# Fitting a minibinder to an Lsr2-like DNA bridging protein

How does a small protein grip a surface where aromatic rings lie among charged and polar groups? This site on an Lsr2-like DNA bridging protein spans helices, strands and loops, and a binder must cover its greasy parts while compensating any polar group it takes out of water.

Target sequence: MADKLWEVSGTFVRNGAKREFNNVYSGKNADAAKSAAMKDYNTHVRAGYEKKVSYGKLSITKVEEWTKERARAFAKSKGF

Starting minibinder, 91 residues: MITIKEFFDKYEDEIEKLMAIIVNVEIALDNWKKSGEPFFLKKNIGGLSAKVSYDKKTGKFNIKVKANLSEKEKELAKLIILFAIEKYLKQ

The predicted pose of the binder on its target:
């Protein structure tokens, strides 16, 4: 049984300003996708250190299954 | 010679991943517009990988795709990403 894809949305603070986080992850369920997102953020965004840039914690606000139907709808909305 | 429509019809799994990459690109573009930082994005979803950057000297987006696809199909994926970027910026 293959993992599903999950769109994880959230926010974080960068240099005092709120920014949006959005990414898609493989996982058996939403909790696995949340964990993957937290790991990715902490490993690649927060710890990727641009000099003199401060990063806050990631606050996940939504986890939704990313499906072929959603992908096709998104493509259609872009004129594909 | 494969069209965008033929690509979308033939490669459902890859289109699912490519659309997910484009969602990320749009969020990154929005953040770029707000911050003024150099634009660079690297994303890998299930073996479909894209690197997207903006070169201020040329005024062009550079897009690299790695995937289990033919060279022609990778070029089409690059064009699809570029099209999405340009459409987003013209809104």
């Amino acid at each position: 049984m293959a993992d599903k894809l999950w769109e994880v949305s959230g926010t974080f603070v960068r240099n005092g300003a709120k920014r949006e986080f959005n990414n898609v992850y493989s996982g058996k369920n939403a909790d696995a996708a949340k964990s993957a997102a937290m790991k990715d953020y902490n490993t690649h965004v927060r710890a990727g250190y641009e000099k003199k840039v401060s990063y806050g914690k990631l606050s996940i606000t939504k986890v939704e299954e990313w499906t072929k139907e959603r992908a096709r709808a998104f493509a259609k909305s872009k004129g594909f | 010679m494969i069209t965008i429509k033929e690509f979308f019809d033939k490669y459902e799994d890859e289109i699912e991943k490519l659309m997910a990459i484009i969602v990320n690109v749009e969020i990154a573009l929005d953040n770029w517009k707000k911050s003024g930082e150099p634009f660079f994005l690297k994303k890998n979803i299930g073996g479909l990988s894209a690197k997207v950057s903006y070169d201020k000297k040329t005024g062009k987006f550079n897009i690299k795709v790695k995937a289990n696809l033919s060279e022609k199909e990778k070029e089409l994926a690059k064009l699809i990403i570029l099209f999405a970027i340009e459409k987003y910026l013209k809104q």

All structures and outcomes here come from computation, not measurement.

## E16Q

What happens when a glutamate in the binder's second helix becomes an amide? E16Q is superior to the start by the score and is carried forward.

Both side chains lie against target L5, T67, K68 and A71. Glutamate forms a salt bridge with target K68 and a hydrogen bond to its backbone; glutamine trades these for a hydrogen bond to the backbone of target W66. An amide can donate as well as accept hydrogen bonds, which may suit this spot.

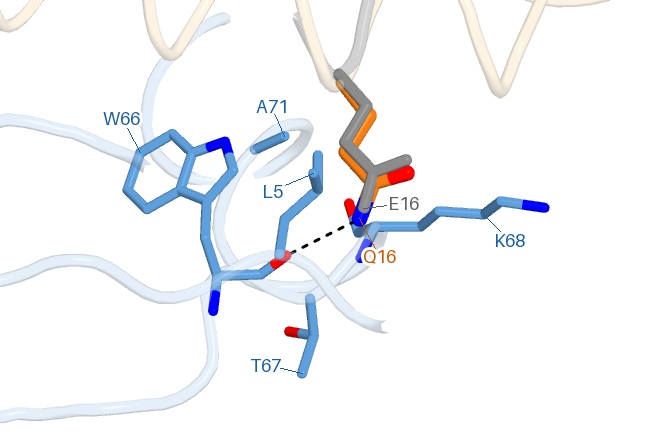
E16Q beside target L5, W66, T67, K68 and A71, with the old side chain gray, the new orange and target residues blue. Here and below, any dashes link polar atoms that lie close in one sampled model; the text follows the consensus of the predictions, so the two can differ.

## Q16L

Can leucine do the same job? Q16L is inferior by the score to the best design so far.

Leucine still touches target L5, T67 and K68, and the binder's backbone keeps its hydrogen bond to target W66. The side-chain bond to that residue's backbone disappears, however, and new packing against W66 apparently cannot compensate.

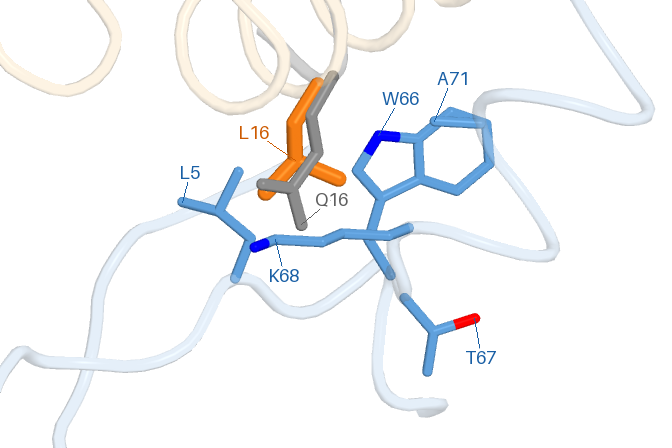
Q16L among target L5, W66, T67, K68 and A71.

## F8M

Does the binder's first helix need its ring at position 8? F8M leaves the score about level, so phenylalanine stays.

Phenylalanine meets target A75 and F80, while methionine reaches only F80. A flexible hydrophobic chain seems an adequate substitute.

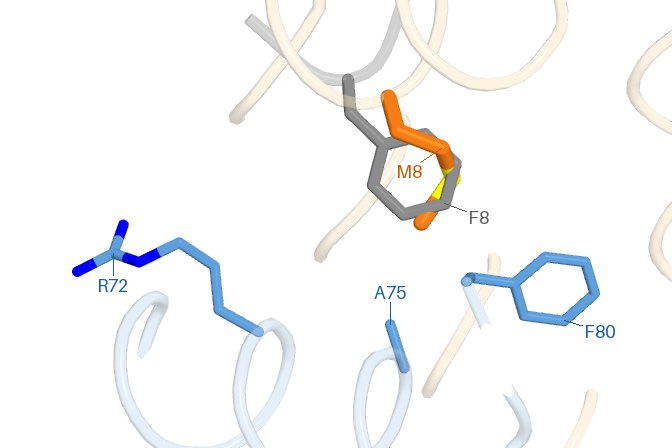
F8M near target R72, A75 and F80.

## N24E

What does a negative charge do at position 24 of the second helix? By the score, N24E is comparable, and it is not adopted.

Glutamate keeps asparagine's contact with target N23 and adds a hydrogen bond, while binder K43 loses touch with that residue. These changes may offset each other.

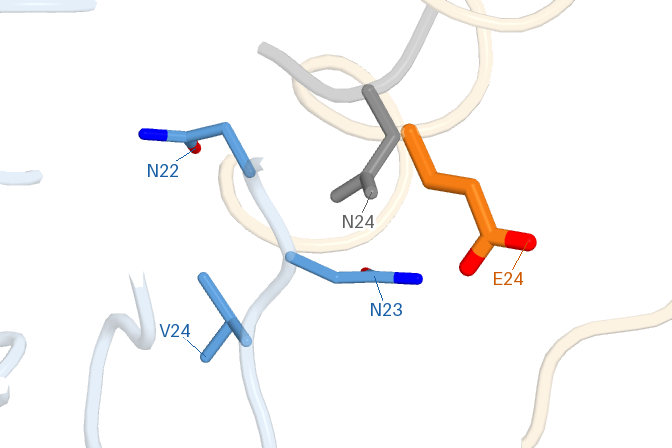
N24E beside target N22, N23 and V24.

## Q16D

How does a short acid fare at binder position 16? Q16D proves far inferior by the score.

Aspartate forms a salt bridge with target K68 but loses glutamine's contacts with target L5 and T67 and its bond to the W66 backbone. Reach and hydrogen bonding appear to matter more here than pairing charges.

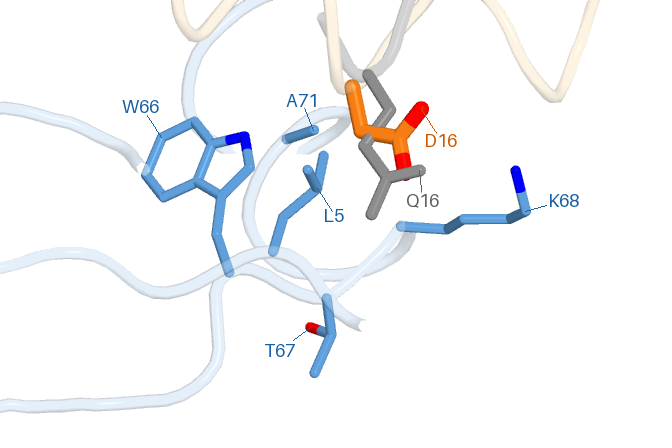
Q16D with target L5, W66, T67, K68 and A71.

## D9N

Does the charge at position 9 in the first helix matter? D9N makes little difference to the score and is set aside.

Aspartate's salt bridge to target R72 gives way to a glancing contact. The pair probably contributes little, as is common where water competes for charges.

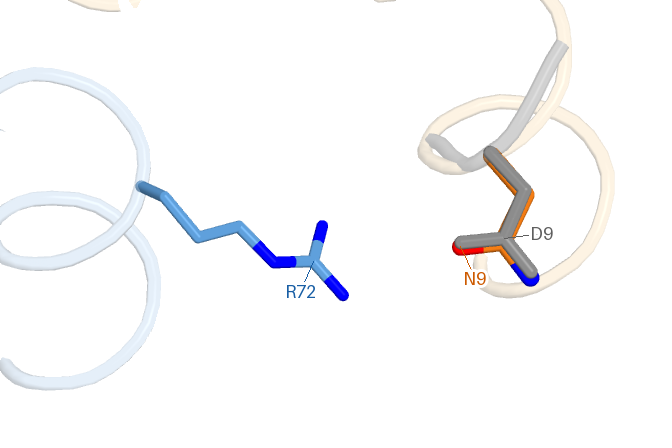
D9N opposite target R72.

## M19V

Can a branched side chain replace methionine in the second helix? M19V comes out inferior by the score.

Methionine rests on target A71, F74 and A75. Valine exchanges A75 for target W66, and binder I22 loses contact with target F74. Shorter reach may be responsible, along with valine's weaker preference for helices.

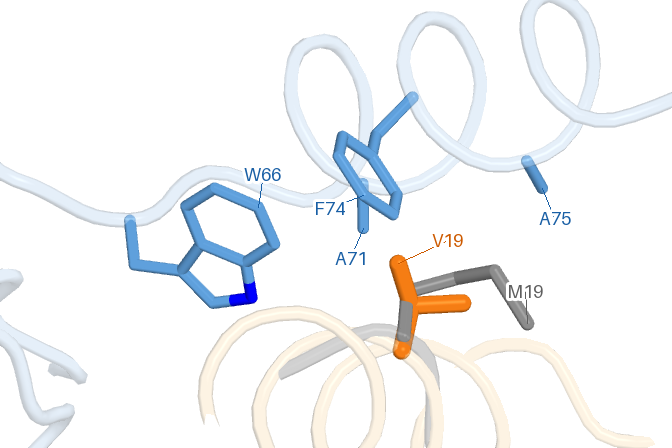
M19V among target W66, A71, F74 and A75.

## E37D

What follows from shortening an acid in a binder loop? E37D roughly matches the best design so far, which keeps its glutamate.

Either acid forms a salt bridge with target R14, suggesting that the loop accommodates both lengths.

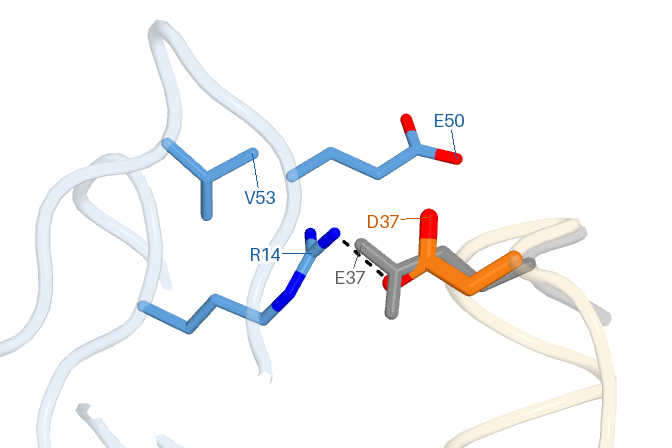
E37D near target R14, E50 and V53.

## V23S

And a small polar residue at position 23 in the second helix? The score hardly moves with V23S, and valine remains.

Valine touches target W66 and F74, whereas serine keeps only F74. The contacts do not explain why this loss is tolerated.

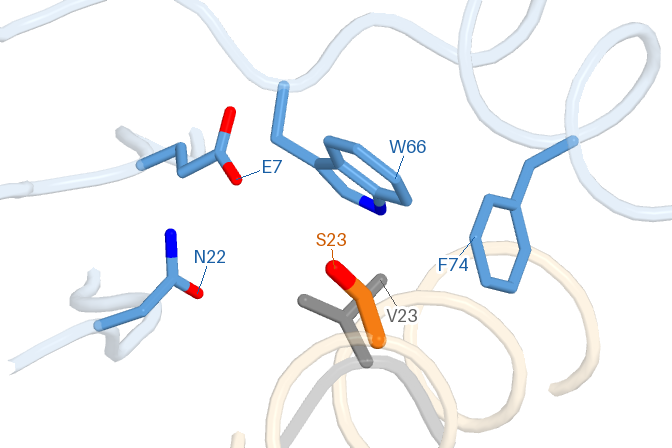
V23S with target E7, N22, W66 and F74.

## I45V

Does one carbon matter in the binder's first strand? I45V is about equal by the score and is not kept.

Isoleucine contacts target L5 and V24; valine retains L5 alone. Reaching V24 from here seems dispensable.

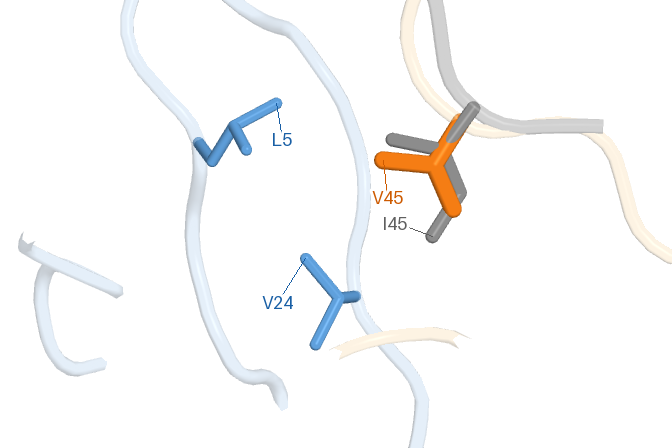
I45V beside target L5 and V24.

## I45M

What about a longer, unbranched chain there? I45M also scores about the same, leaving isoleucine in place.

Methionine covers target L5 and V24 just as isoleucine does. This position appears to accept several aliphatic shapes.

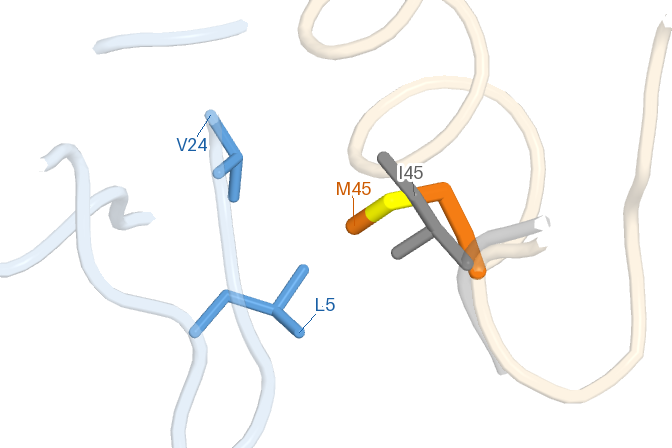
I45M beside target L5 and V24.

## E26N

How does the second helix respond to a neutral residue at position 26? E26N is on a par by the score, so glutamate stays.

The salt bridge to target K78 disappears, and asparagine only grazes target F74 and K78. This charge pair, too, looks optional.

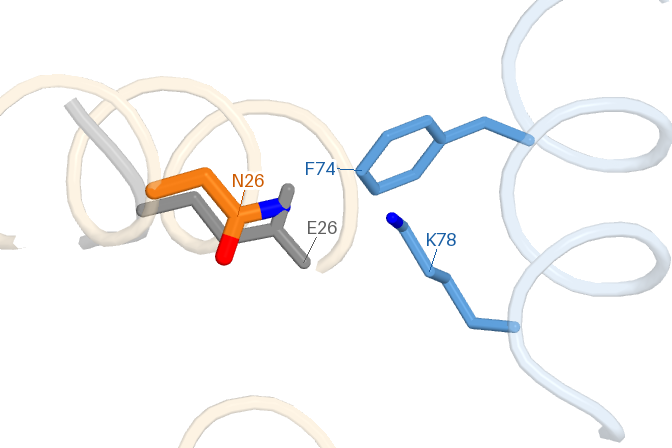
E26N near target F74 and K78.

## Q16F

Would an aromatic ring suit binder position 16, next to a target tryptophan? By the score, Q16F is inferior.

Like leucine, phenylalanine lies against target L5, W66, T67 and K68, giving up the A71 contact and the hydrogen bond to the W66 backbone. The shared result suggests that hydrophobic bulk cannot replace the amide.

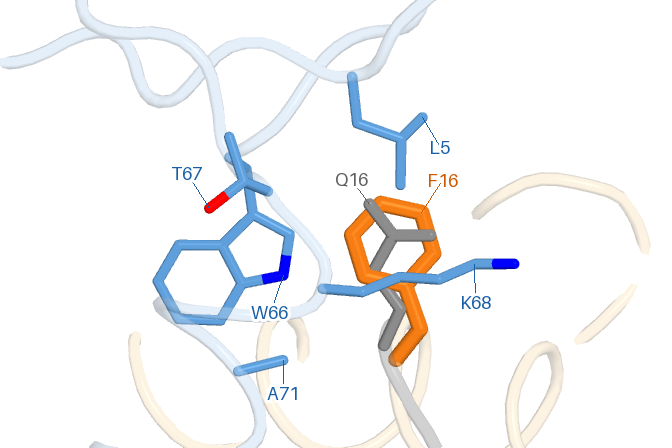
Q16F among target L5, W66, T67, K68 and A71.

## I27F

What does the same ring do at position 27, farther along that helix? I27F is far superior by the score and joins E16Q in the best design so far.

Isoleucine touches only target N22. Phenylalanine instead reaches target F12, F21, N23 and V45, and covering this largely hydrophobic patch probably drives the gain. Nearby, binder V23 now meets target V24, and binder N24 hydrogen-bonds to that valine's backbone. Binder E37 leaves its salt bridge with target R14 and settles against target Y49.

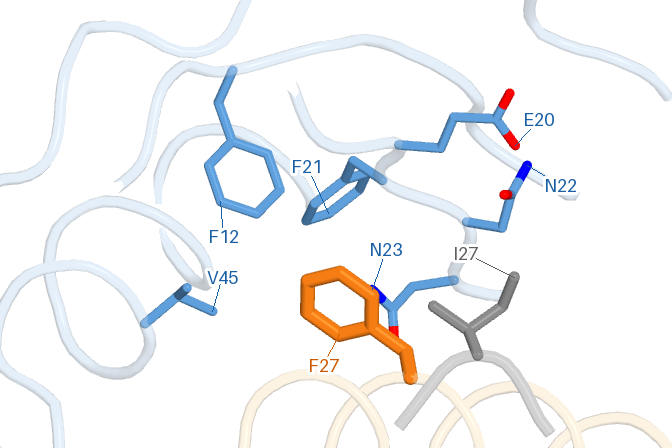
I27F with target F12, E20, F21, N22, N23 and V45.

## I80M

Does a more flexible side chain change things in the binder's third helix? I80M scores about level with the best design so far and is left out.

Both residues lean on target F80, apparently to similar effect. Binder E12 gains a salt bridge with target R72, among other small adjustments, without evident net benefit.

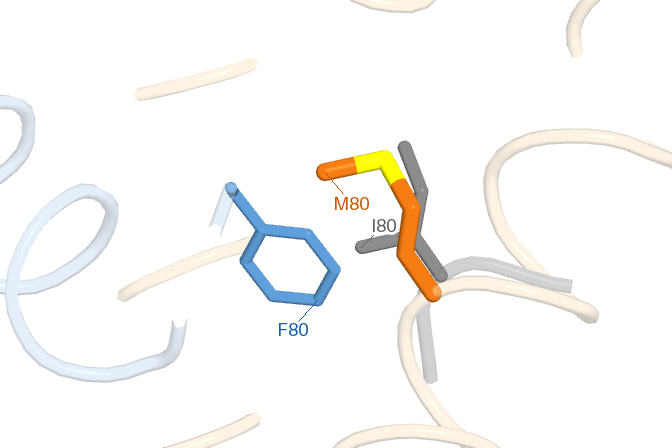
I80M against target F80.

## A20F

What happens when alanine 20 in the second helix acquires a ring? The A20F design is far inferior by the score.

Alanine sits against target V24 and W66. Phenylalanine also reaches target E7 and N23, but the binder shifts on the target: binder V23 loses target V24, and binder N24 loses its hydrogen bond to that residue's backbone. Although other contacts form, the ring probably demands more room than the original fit allows.

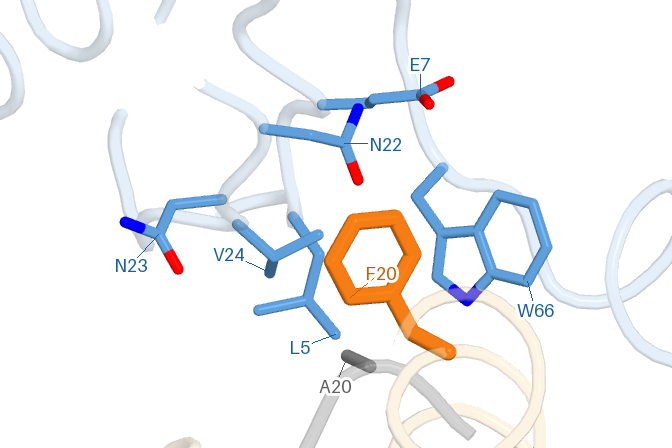
A20F among target L5, E7, N22, N23, V24 and W66.

## E16Q/I27F

The best design overall carries E16Q/I27F. It is far superior to the start by the score, and its interface is predicted with confidence.

Final sequence: MITIKEFFDKYEDEIQKLMAIIVNVEFALDNWKKSGEPFFLKKNIGGLSAKVSYDKKTGKFNIKVKANLSEKEKELAKLIILFAIEKYLKQ

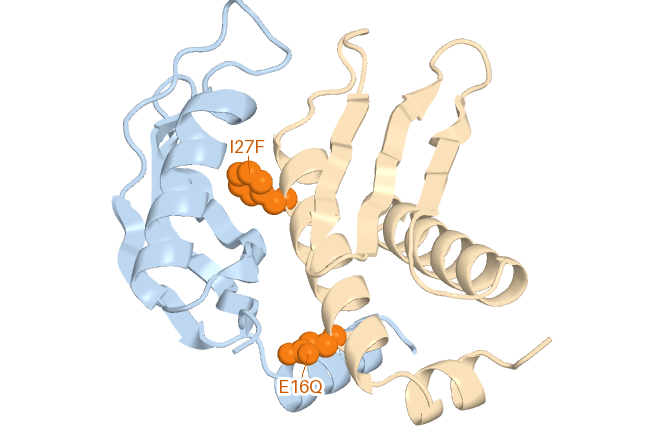
The final complex, with the target pale blue, the binder pale orange and the E16Q/I27F side chains as orange spheres.

What, then, does this target want? The predictions favor an interface carried by the binder's second helix. Position 27 does well with an aromatic ring reaching target F12, F21 and V45, and position 16 with a glutamine that bonds to the backbone of target W66. Between them, the models prefer methionine's length at 19 and a small residue at 20, close against target V24 and W66.

Binder positions 8, 45 and 80 tolerate the hydrophobic alternatives tried, and the salt bridges from 9 and 26 each seem to add little predicted affinity. The predictions argue against an acid or a purely hydrophobic side chain at 16, a short branched one at 19, and a bulky ring at 20.